# Replacements in a 73-residue minibinder against the putative N-acetyltransferase YsnE

An aspartate on a helix was the most distinctive residue of the site studied here, a patch on the putative bacterial N-acetyltransferase YsnE. It was the only acidic side chain that the helices brought to a surface made up largely of aliphatic residues. The target chain, which may be one domain of a longer protein, and the starting minibinder were as follows.

Target sequence: MATVRHIFTEYAQSLNVDLCFQDFEAELQQLPGEYAAPRGALLLAMVDGEVAGCCALRPLDSADSPNASEMKRLYVRPAFRRLGLGRQLAEAILDAARQCGYSCVLLDTLDEMETARALYEDLGFEEIPPYYHNPLPGAHYLKVML

Starting binder sequence: RRRRRIYFVQLVELEHDGRRFEFAIVIERDDDGRIRYEAFYYDERDPNSFEFVGSADDFRVLLAAIRAFIRRR

Structure prediction before any mutation:
């Protein structure tokens, strides 16, 4: 879990957005937390034995989308970009969600992550109304049916 | 140029009889899109605890091997 805490922290710093540190610090302390098997998943991308990226899956208990899951913390370290890892991580999380038996996967993404939005559209994600209270400005919410 | 090895690791923590077990599941996808899984046990408190549990091309089969590993301990 120390490796996961490191790369999640790097992810948070890369966003150039003040995440709610109280909630984020609690998440780090509780790892694997909501991402624990069998209902969740924590994945690392590896390149020649080095940690290159991460992505995580957790259950999303929502009245609007029963049996749903959420993809979070998709990140590829700058040194390992342009290797297709972002797509591969997202595909691996979708596979994990199917193996857990979820009906769909949801995520949120920010406007400044335009490359990631194109990836999600290629994977079949479609935009939906917000599923969180008080979303960040410029946040978009996507869903794909499995 | 050398081909870079790309693979994925799913980190799994399971509890059995109040005992915590940690596993690393190595996930590799070949050019045909087929997925192979290899599970390793480890104890964060012991850097030499890394131990092969089993491999499979089906995640459920691998989970069964992990559960059997836990029962033997």

The aspartate was target Asp95. It shared its helix with target Leu85, Gln88, Leu89, Ala92 and Gln99. Beside this helix ran a target strand, Ala41 to Val47, and the start of the target chain, Met1 to Arg5, completed the site. The binder's first strand, residues 6 to 13, lay along the target strand and formed backbone hydrogen bonds with Leu42, Leu44 and Met46. Every structure and every ranking described below was computed; none of these proteins was made or assayed, so all effects on binding are predictions.

Each variant was compared with the parent sequence, meaning the best design up to that point. A variant that ranked better became the new parent sequence; otherwise the parent sequence was kept.

1. The first variant carried p.Val9Leu, in the middle of the binder's first strand. Val9 formed backbone hydrogen bonds with target Leu44, and its side chain lay against target Met46. The variant ranked about level with the parent sequence, which was retained. Leu9 kept both the backbone pairing and the contact with Met46. The likely reason for the small effect is that one aliphatic side chain had taken the place of another.

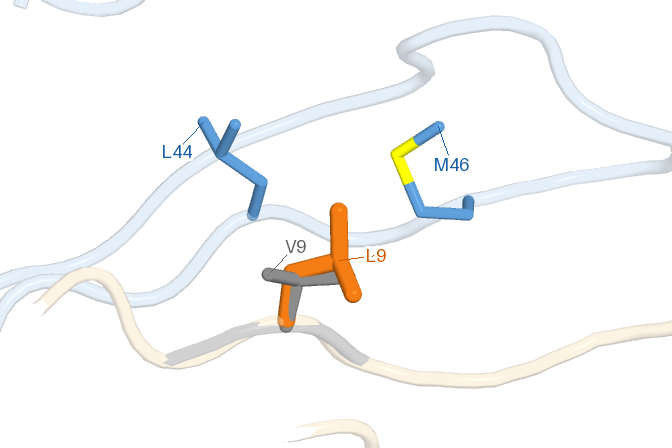
Close-up of p.Val9Leu, with the old side chain in gray, the new one in orange and target residues Leu44 and Met46 in blue. Dashes in these pictures mark polar contacts in a single prediction; the description keeps to bonds found in a majority of the models.

2. Two replacements were made together in p.Arg5Gly/Phe8Ile. Arg5, in the loop before the first strand, was held to target Asp48 through its backbone alone. Phe8, on the strand, rested on target Ala45, Gln88 and Leu89. The double variant was superior by the score and became the new parent sequence. Gly5 preserved the backbone hydrogen bonds to Asp48, as a residue without a side chain still can. Ile8 touched target Leu43, Ala45 and Leu89. Elsewhere, binder Arg3 gained backbone pairing with target Gly49, and the side chain of binder Glu22 gained a hydrogen bond to the backbone of target Met1, while binder Arg4 lost its contact with target Val47. An aliphatic residue at position 8 plausibly suited these aliphatic neighbors, but the two replacements were not separated, so neither can be credited alone.

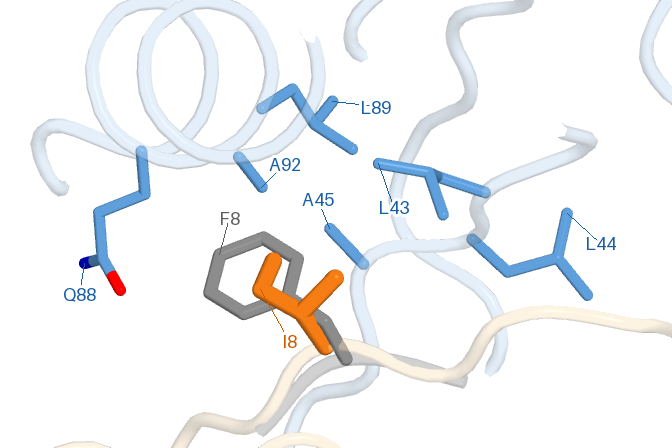
Close-up of p.Phe8Ile, with target residues Leu43, Leu44, Ala45, Gln88, Leu89 and Ala92.

3. The next variant, p.Tyr7Ile, exchanged an aromatic residue on the first strand for an aliphatic one. Tyr7 paired with target Met46 through its backbone and also covered the methionine side chain. By the score there was little to choose between variant and parent sequence, and the parent sequence stayed in place. Ile7 retained both interactions with Met46, although the backbone pairing of binder Arg3 with target Gly49 was lost, as was the contact of binder Val9 with Met46. The aromatic ring was probably not essential here, since a nonpolar side chain of another shape could also cover the methionine.

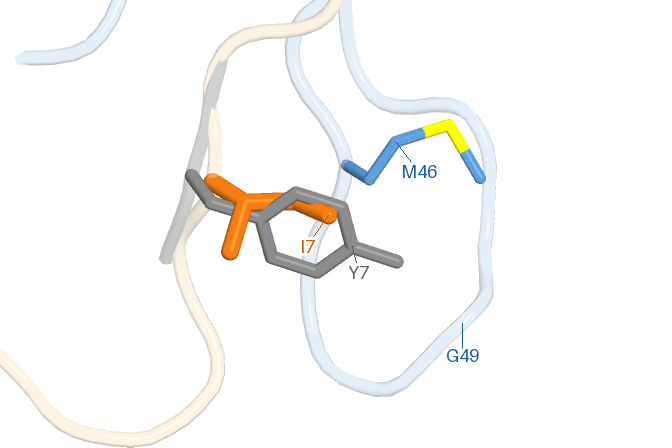
Close-up of p.Tyr7Ile, with target residues Met46 and Gly49.

4. The same exchange was then combined with a second in p.Tyr7Ile/Tyr37Leu. Tyr7 had the contacts with target Met46 just described, while Tyr37, on the third strand, came only marginally close to target Gln99 in the parent model. This double variant ranked far worse, and the parent sequence was kept. Its predicted pose was too uncertain for any new contacts to be read. Because p.Tyr7Ile alone had made little difference, suspicion falls on Leu37, which has no polar group to offer Gln99, or on the combination. Leu37 was not examined by itself.

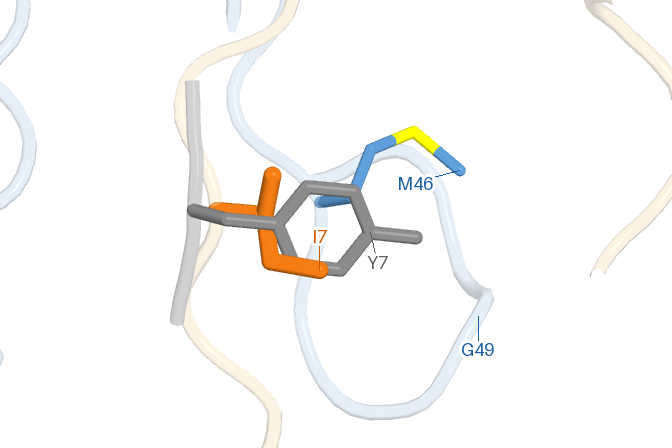
Close-up of p.Tyr7Ile from the double variant, with target residues Met46 and Gly49.

5. In p.Leu11Val, a residue near the end of the first strand was made smaller. Leu11 paired with target Leu42 through its backbone and placed its side chain against target Leu44. The variant ranked better than the parent sequence and replaced it. Val11 kept the pairing with Leu42 and the contact with Leu44, and also reached target Met1 and Val4. The smaller side chain may have fitted better among these nonpolar neighbors.

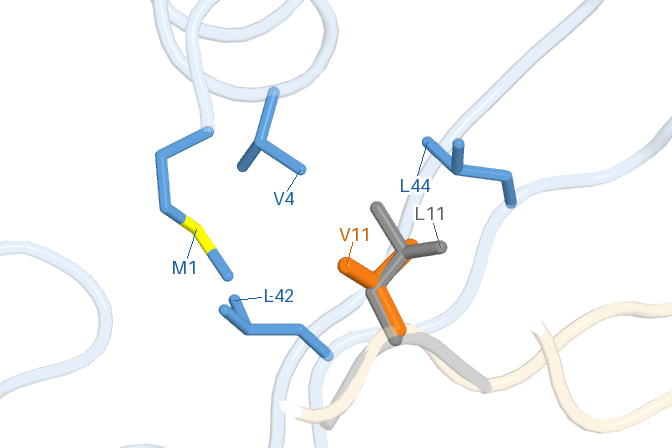
Close-up of p.Leu11Val, with target residues Met1, Val4, Leu42 and Leu44.

6. Position 10, also on the first strand, was shortened by p.Gln10Asn, which kept the amide but removed one carbon from the side chain. Gln10 had lain against target Ala41 and Leu43. The variant was inferior by the score, and the parent sequence was retained. Asn10 still met Leu43 but no longer Ala41. Two contacts elsewhere also disappeared, between binder Ile8 and target Gln88 and between binder Phe59 and target Ala37. The shorter reach of asparagine is a likely part of the explanation.

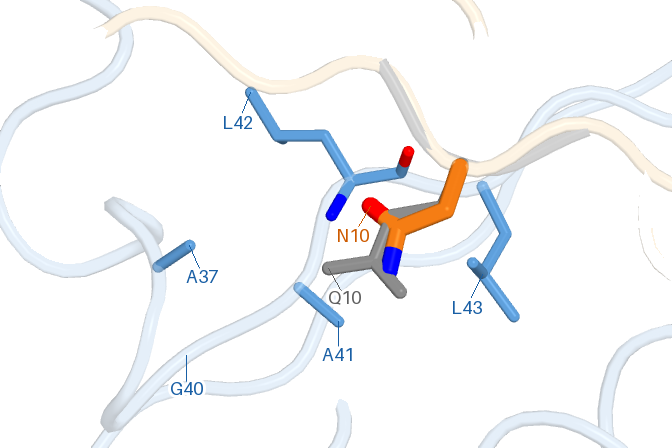
Close-up of p.Gln10Asn, with target residues Ala37, Gly40, Ala41, Leu42 and Leu43.

7. The variant p.Arg29Asp reversed the charge of a residue on the binder's second strand. Arg29 formed a salt bridge with target Asp95. The result ranked far worse, leaving the parent sequence unchanged. Asp29 made no lasting contact with the target, and the whole binder shifted in the model. Binder Arg3 lost its pairing with target Gly49, Gly5 a backbone hydrogen bond to target Asp48, and Ile8 its contact with target Gln88. The inferred cause is simple: a favorable pair of opposite charges had been replaced by two negative charges.

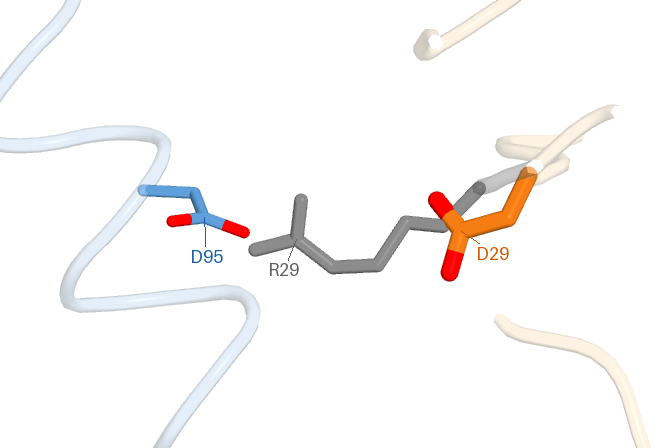
Close-up of p.Arg29Asp, with target residue Asp95.

8. On the binder's helix, p.Leu63Gln put a polar amide in place of an aliphatic side chain. Leu63 had rested on target Pro38. By the score this variant was inferior, so the parent sequence carried on. Gln63 had only slight contact with Pro38, and binder Phe59 lost its contact with target Ala37. A polar side chain was probably a poorer partner for the nonpolar proline.

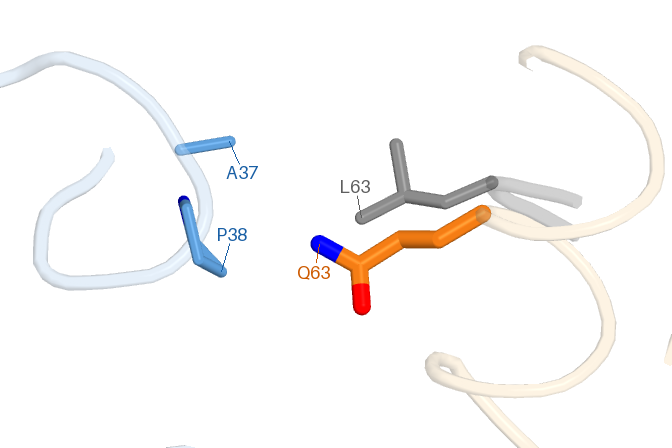
Close-up of p.Leu63Gln, with target residues Ala37 and Pro38.

9. Position 7 was revisited with p.Tyr7Ala, which removed nearly all of the side chain. As before, Tyr7 paired with target Met46 through its backbone and covered its side chain. The ranking hardly moved, and the parent sequence was not replaced. Ala7 kept the backbone pairing but lost the side-chain contact. The pairing of binder Arg3 with target Gly49 and the contact of binder Ile8 with target Leu43 were missing too. Taken with the isoleucine variant, this suggests that the backbone mattered more than the side chain at this position.

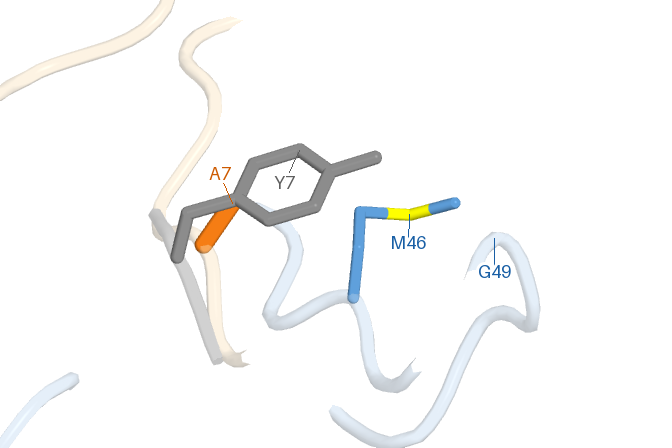
Close-up of p.Tyr7Ala, with target residues Met46 and Gly49.

10. Two conservative replacements were paired in p.Ile8Leu/Glu44Asp. Ile8 touched target Leu43, Ala45, Gln88 and Leu89. Glu44, in a loop, used its side chain to hydrogen-bond to the backbone of target Met1 and Ala2, and also lay against Ala2. The pair ranked worse than the parent sequence, which remained the reference. Leu8 kept Ala45 and Leu89 but lost Leu43 and Gln88, while Asp44 held no stable contact with the target. The shorter acidic side chain may have failed to reach the start of the target chain, but the two replacements were never separated.

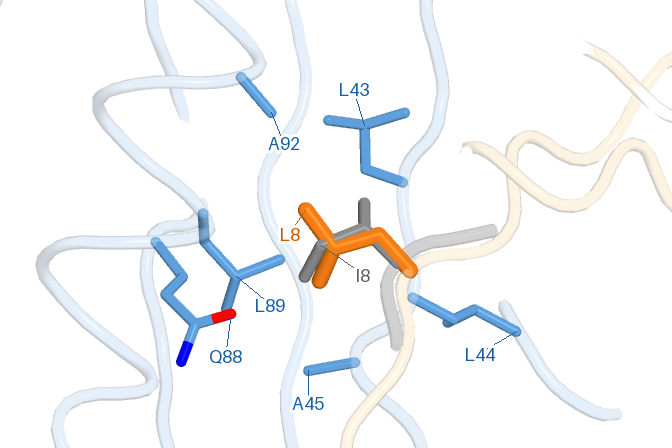
Close-up of p.Ile8Leu, with target residues Leu43, Leu44, Ala45, Gln88, Leu89 and Ala92.

11. A second replacement at position 29, p.Arg29Met, substituted a long, uncharged side chain for the arginine that bridged to target Asp95. It ranked far worse, and the parent sequence was kept. No trustworthy pose was predicted, so the contacts of Met29 cannot be described. Like the aspartate variant, this one lacked the positive charge opposite Asp95, which is the probable common cause.

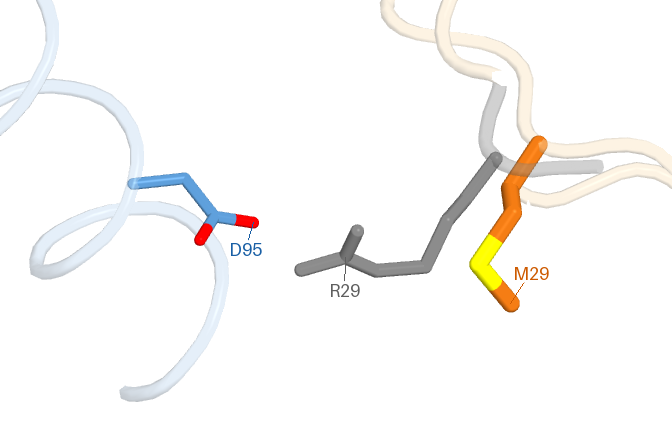
Close-up of p.Arg29Met, with the variant laid onto the earlier design's pose and target residue Asp95 shown.

12. With p.Val11Tyr, a small aliphatic residue gave way to a large aromatic one. Val11 touched target Met1, Val4 and Leu44, and paired with target Leu42 through its backbone. The variant was inferior by the score and was not carried forward. Tyr11 kept the backbone pairing and the contact with Met1, and its side chain met Leu42, but Val4 and Leu44 were lost. So were the contacts of binder Glu13 with target Met1 and of binder Glu44 with target Ala2. The tyrosine was probably too bulky for a place that valine had filled well.

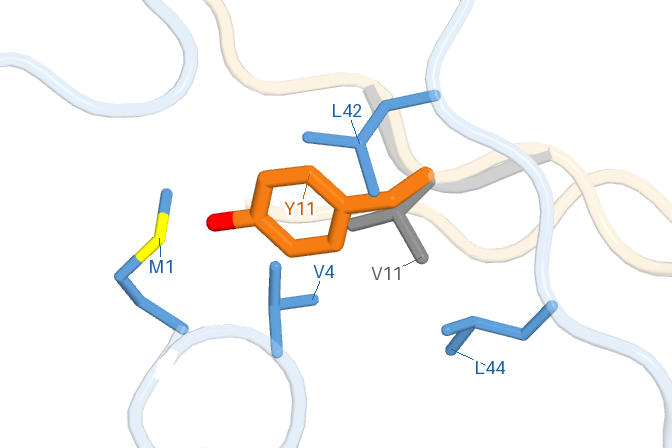
Close-up of p.Val11Tyr, with target residues Met1, Val4, Leu42 and Leu44.

13. The replacement p.Tyr37Phe removed a single hydroxyl group from the third strand and left the aromatic ring. In the parent model Tyr37 now formed a hydrogen bond with target Gln99. The variant ranked worse, and the parent sequence stood. Phe37 still lay against Gln99, but without the hydrogen bond, and binder Ile8 lost its contact with target Gln88. The missing hydroxyl is the likeliest reason, as phenylalanine has no polar group with which to replace it.

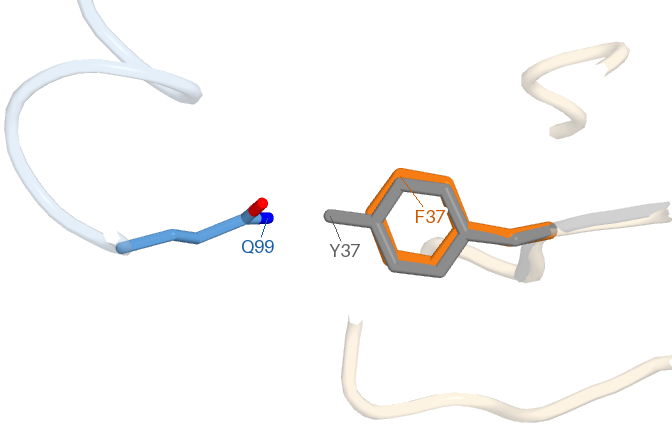
Close-up of p.Tyr37Phe, with target residue Gln99.

14. On the second strand, p.Glu22Ile exchanged an acidic side chain for an aliphatic one. Glu22 had formed a side-chain hydrogen bond to the backbone of target Met1. By the score the variant was inferior to the parent sequence, which was retained. Ile22 only skimmed Met1, and binder Glu44 lost both its hydrogen bond to the backbone of target Ala2 and its contact with that residue. The inferred reason is that isoleucine's side chain cannot form a hydrogen bond.

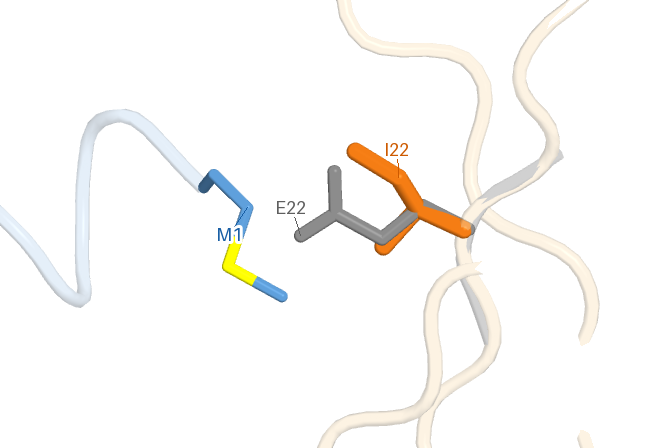
Close-up of p.Glu22Ile, with target residue Met1.

15. In p.Ile6Thr, the first residue of the first strand became smaller and more polar. Ile6 had lain against target Leu85. The variant and the parent sequence ranked about the same, and the latter was kept. Thr6 made only light contact with target Met46, Val47, Leu85 and Gln88. The side chain at this position probably contributed little, whether aliphatic or partly polar.

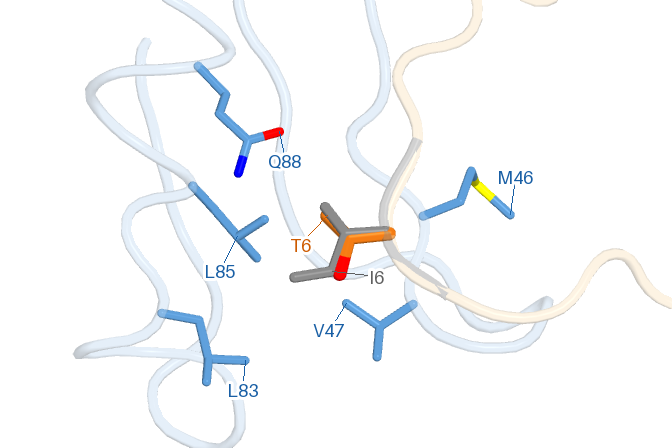
Close-up of p.Ile6Thr, with target residues Met46, Val47, Leu83, Leu85 and Gln88.

16. The variant p.Arg1Gly altered the very first residue of the binder, a loop arginine with no settled contact with the target. It was superior by the score and became the parent sequence. Gly1 made no settled contact either, so the interface offers no explanation for the improvement.

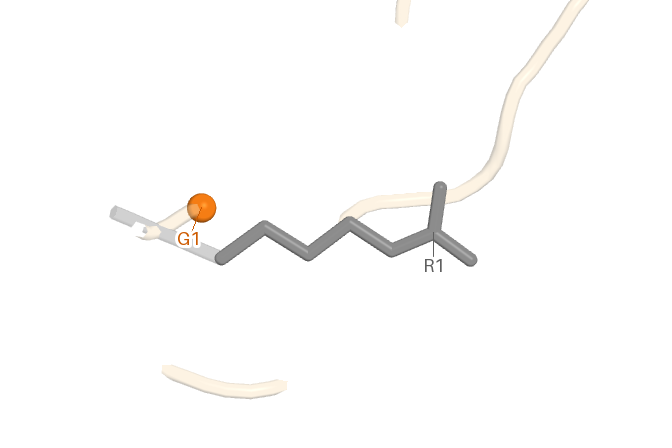
Close-up of p.Arg1Gly, where no target residue is close enough to be drawn.

17. Position 9 was tried again with p.Val9Ile, a slightly larger aliphatic residue. Val9 still paired with target Leu44 through its backbone and lay against target Met46. The variant ranked on a par with the parent sequence, and no change was carried forward. Ile9 kept these interactions and added a side-chain contact with Leu44. As with leucine, the nonpolar character of the position was unchanged, which probably explains the similar ranking.

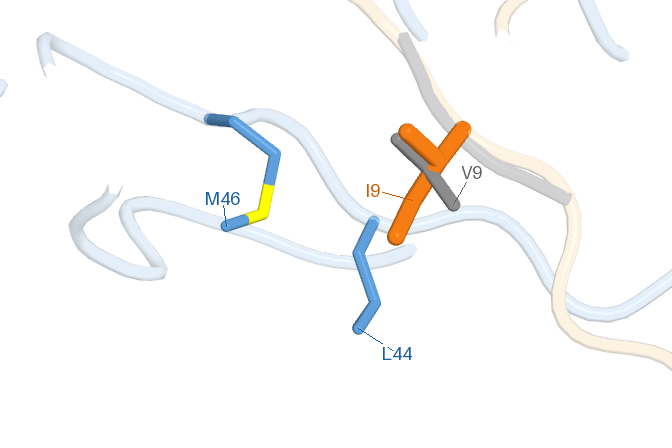
Close-up of p.Val9Ile, with target residues Leu44 and Met46.

18. In the loop before the first strand, p.Arg3Leu replaced a charged residue with an aliphatic one. Arg3 was joined to target Gly49 by backbone hydrogen bonds. The variant ranked worse, and the parent sequence was kept. Leu3 no longer formed this pairing and only just approached Gly49, while binder Ile8 lost its contact with target Gln88. The lost pairing may have contributed, but both single replacements of Tyr7 had lost it without a clear penalty, so the contacts explain this result only weakly.

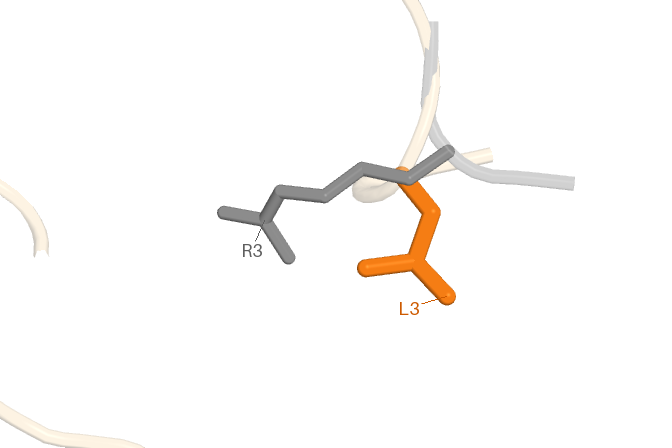
Close-up of p.Arg3Leu, where no target residue is close enough to be drawn.

The best design overall was therefore the parent sequence established by p.Arg1Gly. It differed from the starting binder by p.Arg1Gly/Arg5Gly/Phe8Ile/Leu11Val and ranked far better than it, with a confidently predicted interface.

Final binder sequence: GRRRGIYIVQVVELEHDGRRFEFAIVIERDDDGRIRYEAFYYDERDPNSFEFVGSADDFRVLLAAIRAFIRRR

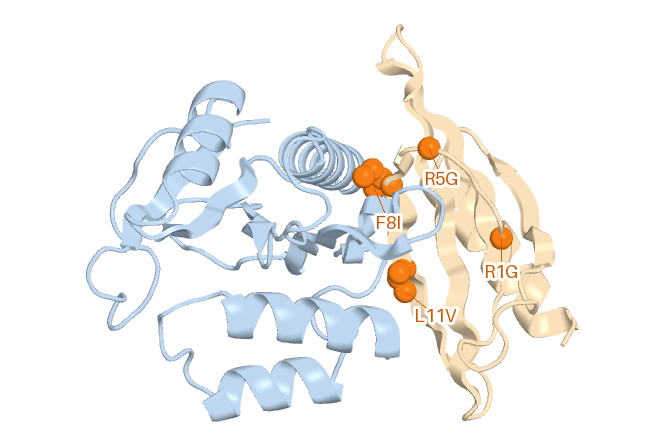
The whole final complex, with the target in pale blue, the binder in pale orange and the side chains that differ from the start as orange spheres.

Taken together, the predictions favored a binder that put a positive charge opposite target Asp95. Arginine at binder position 29 did so, and both an acidic and an uncharged replacement ranked far worse. At position 37, near target Gln99, they favored tyrosine over phenylalanine; leucine was seen only in a double variant that ranked far worse.

Along the target strand, the binder's first strand needed its backbone pairing, but its side chains were not equally demanding. Position 9 accepted valine, leucine or isoleucine, position 7 tolerated even alanine, and position 6 tolerated threonine. Position 11 was more selective: valine was preferred to the larger leucine and tyrosine. Glutamine was preferred to the shorter asparagine at position 10. Isoleucine at position 8 belonged to the best design, but its advantage over phenylalanine or leucine was never isolated.

The start of the target chain called for side chains able to hydrogen-bond to its backbone. Glutamate served at position 22, where isoleucine ranked worse, and probably at position 44, although aspartate there was tested only alongside another replacement. Near target Pro38, a nonpolar residue such as leucine at position 63 was favored over glutamine.

In the leading loop, glycine at position 1 and arginine at position 3 were preferred, for reasons the contacts left largely open, and glycine at position 5 was compatible with the backbone hydrogen bonds to target Asp48. The changes to avoid, on these predictions, were loss or reversal of the charge facing Asp95, bulk at position 11, and loss of polar groups where the target offered hydrogen bonds.